The starting design is a 68-residue, three-helix minibinder that lies across a DUF2262 domain-containing protein from Ruminiclostridium hungatei, with every helix touching the target. All structures and binding outcomes described here come from computation, and none has been measured.

Target sequence: MFGKKKNKAVEFKIHPSLGEINYVGIGWKKTEKIKVTLWSKTYDISLCFIAETAEEDVNEKQVASLEKFRNVVEEQKKQIEELIMECFECDSEENSSRRFAPRKILFSQNGECALFYKDADEEDYDDLGAGFAMFLLPKLILEDPENCLDYILGGEDSFIEKDLYGGKQK

Starting design: MSDYSRRFRERYRRRRRRRSRGSSSSDLEELIYALRERLKARGKNYSNDFLFNIFQDFYEDFFGDRRR

Binder helix 1 sets F8 against target C87, F88, F132 and L142, while its arginines pair with target E143 and D144. Helix 2 runs past target D150 and L153. Helix 3 covers target I26 and lays F58 and F62 on the strands bearing target K104, L106 and F116. Each mutant is built on, and compared with, the best design so far, called the working design.

The first mutant is R7I+R11Y+F58A. In helix 1, R7 has no stable partner and R11 forms salt bridges with target E143 and D144; in helix 3, F58 rests on target K104, L106, F116 and L128. The combination is predicted to destabilize the complex strongly. The binder shifts, I7 stays free, Y11 only leans on D144, and A58 falls short of L106 and F116. Lost charge pairing and lost hydrophobic packing could both contribute.

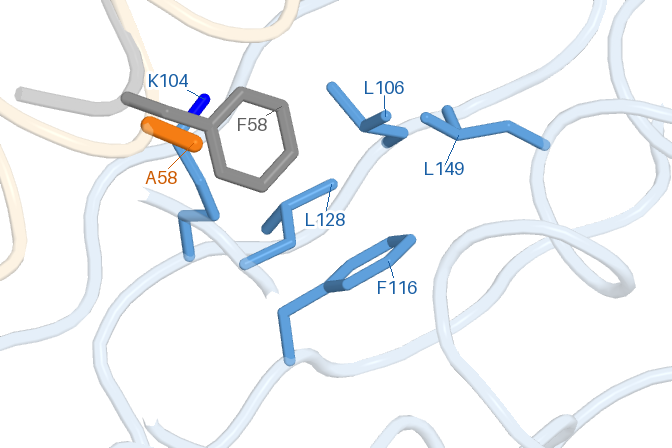
F58A is shown with the old side chain in gray, the new one in orange, and target K104, L106, F116, L128 and L149 in blue. The close-ups each come from a single predicted structure, whose polar contacts are dashed; the text follows the consensus of the predictions, so the two can differ.

R19F+F63Y alters R19, a helix 1 residue without lasting contacts, and F63, which meets target Y125 and G129 from helix 3. This pair is predicted to stabilize the complex and becomes the working design. F19 grazes target D127 and E146, and Y63 keeps the same partners. These contacts explain little, although binder R16 no longer sits near target R99, which may ease repulsion.

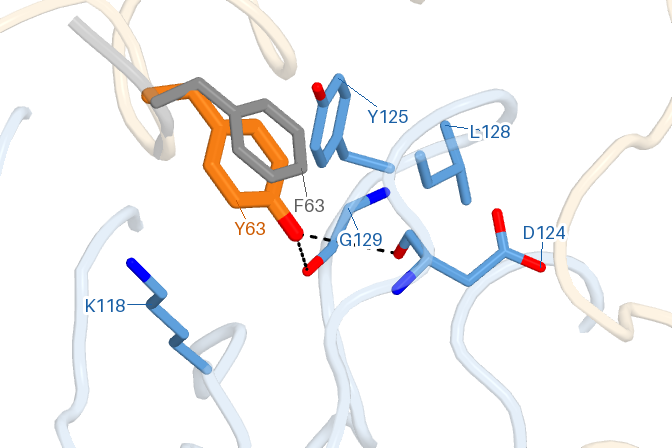
F63Y is shown beside target K118, D124, Y125, L128 and G129.

Next comes Y4W+F19N+F58L. Y4, early in helix 1, now touches target L83 and C87 and hydrogen-bonds to the L142 backbone; F19 and F58 sit as described above. Predicted stability is essentially unchanged, and the mutant is set aside. In a shifted pose, W4 keeps the hydrogen bond and meets target I141, I160, D163 and L164. N19 bonds to the target backbone at D127 and L128, while L58 retains only target K104 and F116. Gains and losses may cancel.

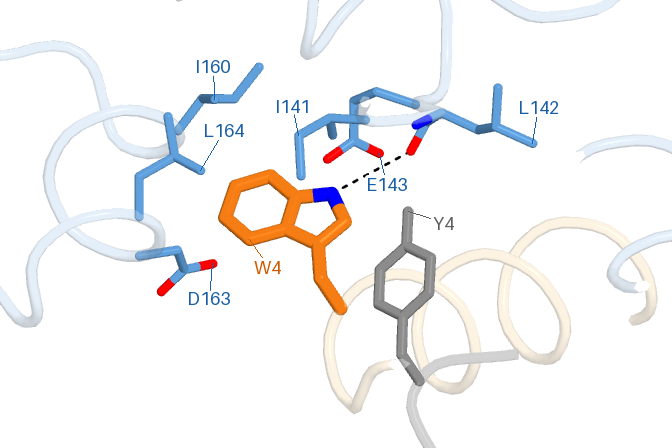
Y4W is shown among target I141, L142, I160, D163 and L164, with the old binder overlaid on the new pose.

R9V replaces a helix 1 arginine that pairs with target E89 and hydrogen-bonds to the backbone of E86 and C87. The change is predicted to destabilize the complex. Valine keeps only a contact with C87, so the missing polar interactions are the likely cost in this background.

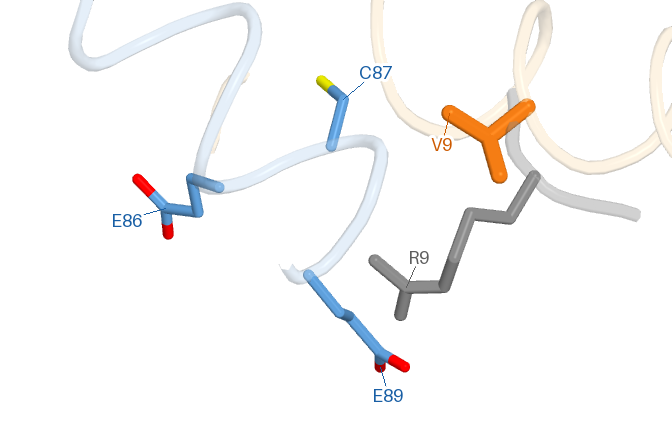
R9V is shown next to target E86, C87 and E89.

Y4D+L39F changes the tyrosine beside target L83 and C87 and the helix 2 leucine resting on target L153. Destabilization is predicted. The binder moves, and D4 pairs with target K139 and touches I141 but also approaches the like-charged D163. F39 leaves L153 for target E146 and D150. Charge repulsion or poorer hydrophobic matching at either site may be responsible.

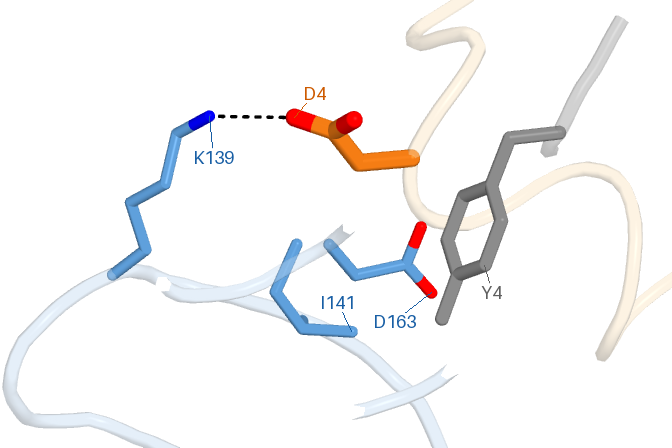
Y4D is shown with target K139, I141 and D163, the old binder being overlaid on the new pose.

In S20T+F50P+I54M, the original S20 of helix 1 brushes target D124. In helix 3, F50 lies against target I26 and E52, and I54 against target I26, L149 and L153. The mutant is predicted to destabilize the complex severely. It cannot be placed reliably, so its contacts are unknown. Proline lacks the backbone hydrogen-bond donor that a helix uses and could distort helix 3, but its effect is not isolated.

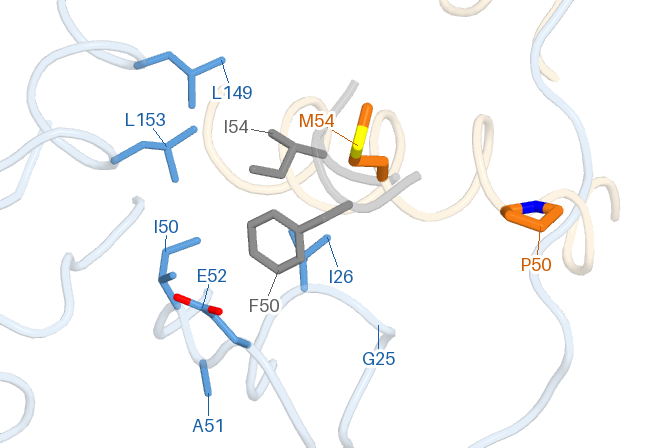
I54M and F50P are overlaid on the earlier design's pose near target I26, E52, L149 and L153.

D57E+F62H concerns helix 3, where D57 touches target I26 and pairs with K29 and K104, and F62 nestles among target R103, K104, F116, Y117, K118, G129 and A130. Together the changes are predicted to destabilize the complex. E57 preserves both salt bridges and touches target V24, whereas H62 holds only R103 and K118. The smaller, more polar ring plausibly fills this site less well, though E57 may share the cost.

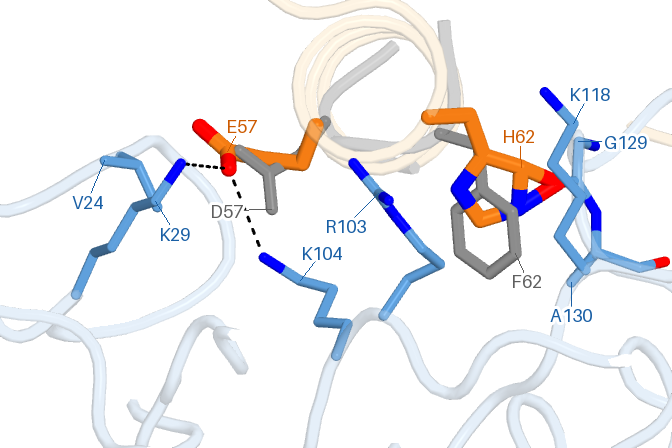
F62H and D57E are shown with target V24, K29, R103, K104 and K118.

R11E+R15L replaces two helix 1 arginines: R11 pairs with target E143, and R15 lies along target D144 and P145 and pairs with E146. A large destabilization is predicted. Neither new residue keeps a stable contact. This acidic stretch probably favors positive partners, since glutamate would be repelled and leucine cannot form a salt bridge.

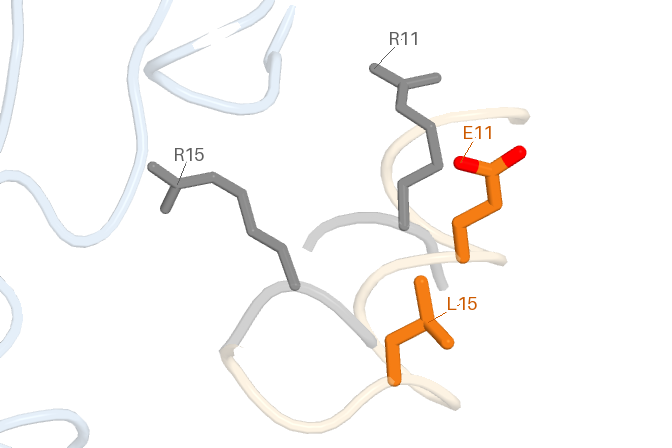
R15L and R11E are shown with the old binder overlaid on the new pose and no target residue near enough to draw.

L51Y changes a helix 3 leucine that only skims target L153. It is predicted to destabilize the complex. Y51 finds no lasting partner, the pose shifts, and binder L39 loses L153. The leucine may help position the binder's helices, a role that its direct target contacts would not reveal.

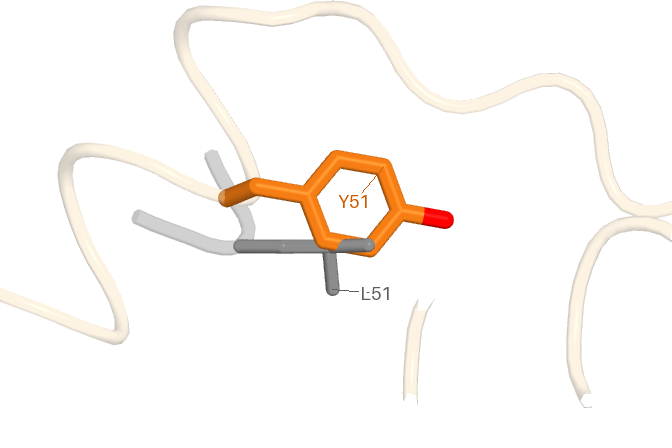
L51Y is shown with the old binder overlaid on the new pose and no target residue within drawing range.

S5I+G22H+F55V spans three regions. S5 in helix 1 touches target E86 and C87 and hydrogen-bonds to E86, G22 is a free loop residue, and F55 in helix 3 contacts target D127, L128 and L149. The complex is predicted to be about as stable as before, so the working design stays. I5 keeps the packing without the hydrogen bond, H22 remains free, and V55 retains only L128. New contacts from binder Y59 to D127 and L128 may compensate.

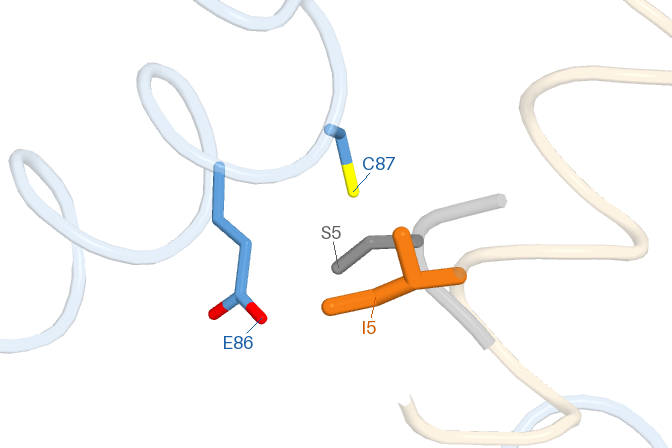
S5I is shown beside target E86 and C87.

L51K returns to the leucine at the edge of target L153. Lysine is predicted to destabilize the complex. It makes no steady contact, while binder F50 loses target E52 and binder I54 loses L153. As with tyrosine, the effect seems indirect, suggesting that a compact nonpolar side chain here supports its neighbors.

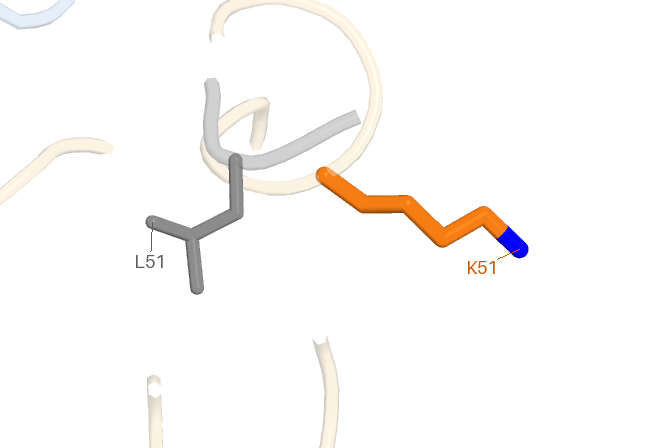
L51K is shown with the old binder overlaid on the new pose and no target residue close enough to include.

G22R substitutes the loop glycine after helix 1, which has no regular contact with the target. The predicted effect on stability is neutral, and the change is not kept. R22 also finds no partner, consistent with a position outside the interface.

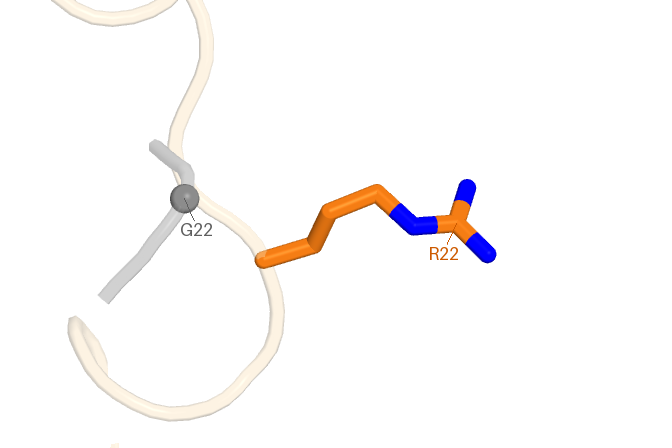
G22R is shown with the old binder overlaid on the new pose and no target residue near enough to appear.

S5I is then tested alone, replacing the serine that touches target E86 and C87 and bonds to E86. It is predicted neither to stabilize nor to destabilize the complex appreciably and is not adopted. I5 still touches both residues, and its larger nonpolar surface may offset the lost hydrogen bond.

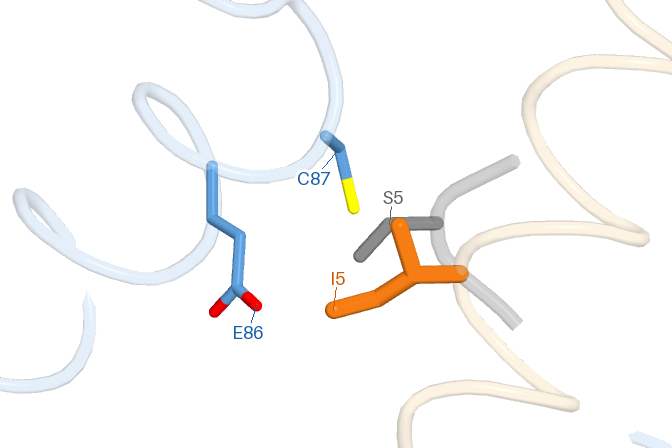
The single change S5I is shown against target E86 and C87.

L39R alters the helix 2 leucine that sits on target L153. This is predicted to destabilize the complex greatly. R39 forms a salt bridge with target D150 but leaves L153, and binder L35 loses target L149. Phenylalanine here also left L153, suggesting that leucine's nonpolar fit matters more than an added charge pair.

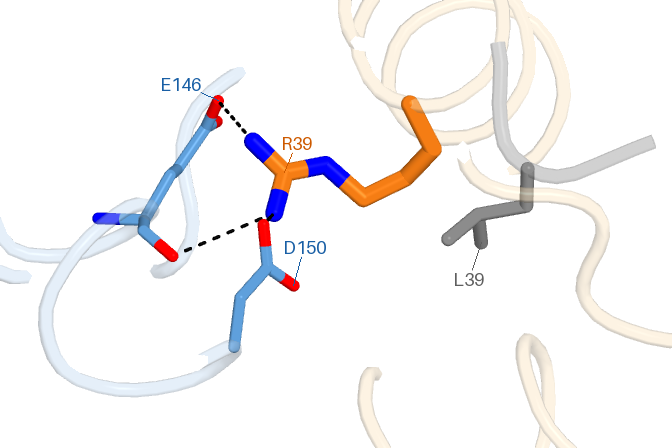
L39R is shown near target E146 and D150, with the old binder overlaid on the new pose.

F8V+R16E+F62A involves F8, lodged among target C87, F88, F132, L142 and E143; R16, paired with target E122; and F62, on the target strands around F116. The prediction is a sharply destabilized complex. V8 reaches only C87, E16 has no stable partner, and A62 touches only target G129. Emptying two aromatic sites is a likely cause, although the charge reversal cannot be separated from it.

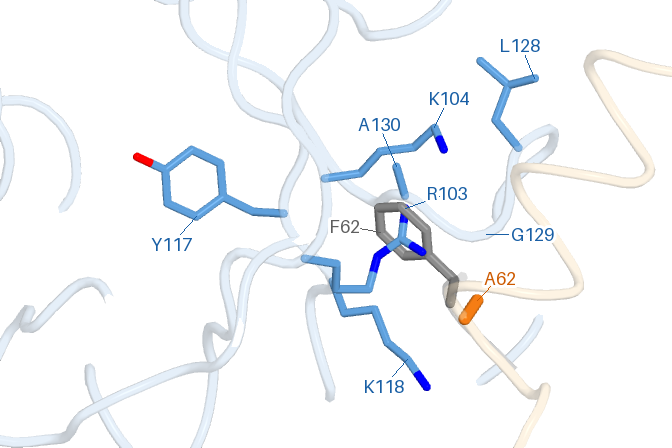
F62A is shown among target R103, K104, Y117, K118, G129 and A130.

F58I exchanges the helix 3 ring that lies on target K104, L106, F116 and L128. Isoleucine is predicted to stabilize the complex and enters the working design. I58 contacts just L106 and F116, while binder F19 gains target G129. A shorter list of partners does not itself explain the gain, but the branched side chain may fit this hydrophobic pair better. In the earlier combinations, leucine missed L106 and alanine missed both.

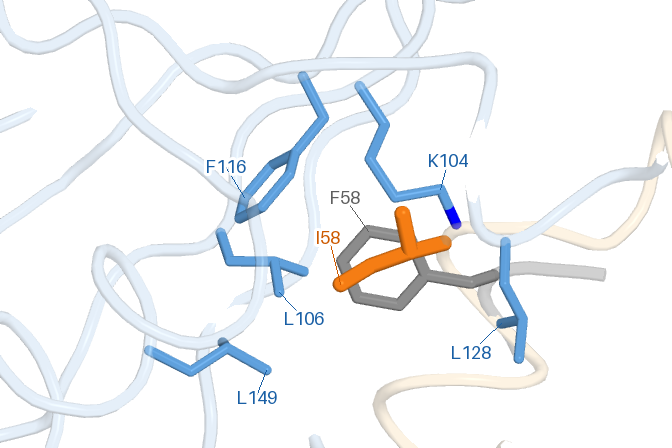
F58I is shown with target K104, L106, F116, L128 and L149.

R9V+S24F+Y63F makes a change in each helix. R9 pairs with target E89, touches C87 and bonds to the E86 backbone; S24 has no lasting partner; and Y63 now only brushes target D127. The set is predicted to stabilize the complex and is carried forward. V9 keeps C87, F24 reaches target D127 and L128, and the restored F63 meets target D126, D127 and A130. Because R9V alone was unfavorable earlier, aromatic packing around this target loop is the likelier benefit, though no change is isolated here.

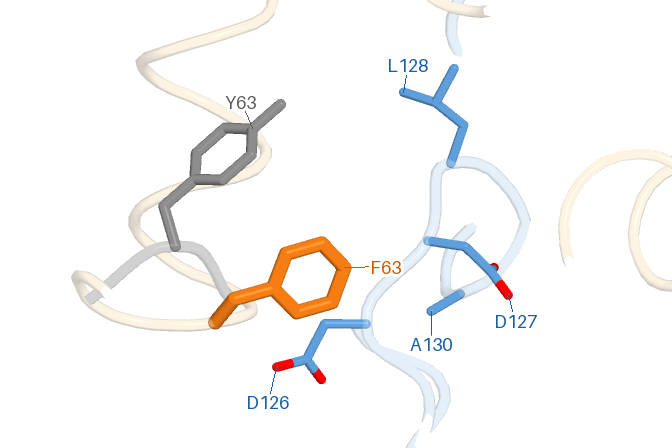
Y63F is shown beside target D126, D127, L128 and A130.

I54K+R66N changes I54, which rests on target I26 and L149, and R66, a tail residue paired with target D126. The mutant is predicted to destabilize the complex strongly, and no dependable pose emerges. Placing a charge in a hydrophobic contact is a plausible cause, possibly compounded by removal of the salt bridge.

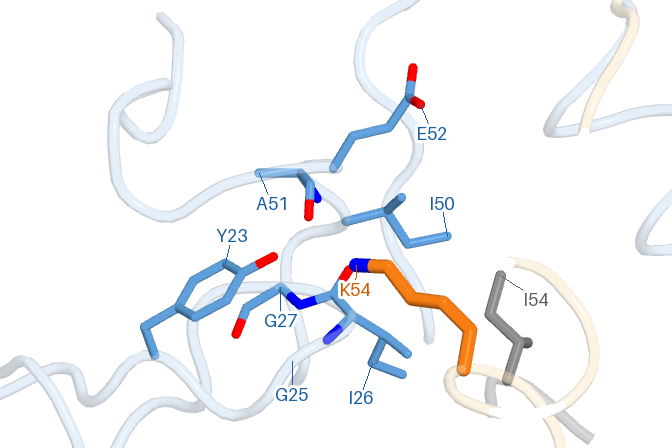
I54K is overlaid on the earlier design's pose near target G25, I26, I50, A51 and E52.

The best design overall is R9V+R19F+S24F+F58I relative to the start, with position 63 back at phenylalanine. Its interface is modelled with confidence, and its complex is predicted to be far more stable than the starting one.

Final design: MSDYSRRFVERYRRRRRRFSRGSFSSDLEELIYALRERLKARGKNYSNDFLFNIFQDIYEDFFGDRRR

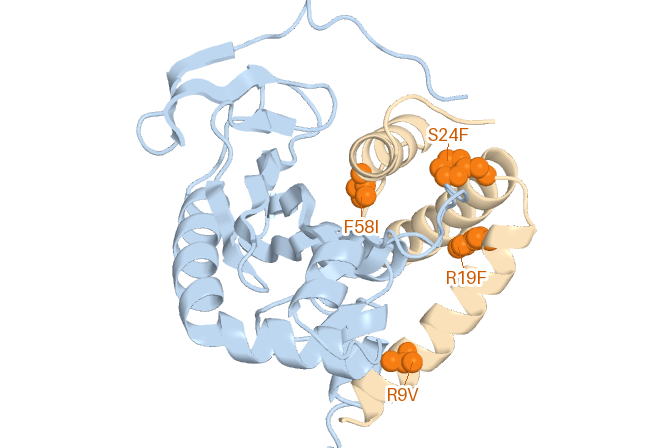
The whole final complex is shown with the target in pale blue, the binder in pale orange, and side chains that differ from the start as orange spheres.

The predictions favor a binder with hydrophobic anchors at both ends. F8 supplies an aromatic ring for target F88, F132 and L142, and F62 another for the target strands around R103, F116 and K118. Position 58 does best with isoleucine against target L106 and F116, the only gain traced to a single change. Between these anchors, the models favor leucine at binder position 39 for target L153, leucine at 51 in apparent support, and nonpolar F50 and I54 over target I26. Binder R11 and R15 suit the acidic target stretch from E143 to E146, while F19, F24 and F63 surround the target loop from D126 to A130. Most of these preferences are inferred from combined changes. Binder positions 5 and 22 tolerate the substitutions tried, and valine at 9 is favored only as part of a combination. The predictions argue against shrinking the aromatic anchors, stripping positive charge from 11 and 15, placing an acid at 4 near target D163, putting proline in helix 3, or introducing charge at 39, 51 or 54, even where it offers a new salt bridge.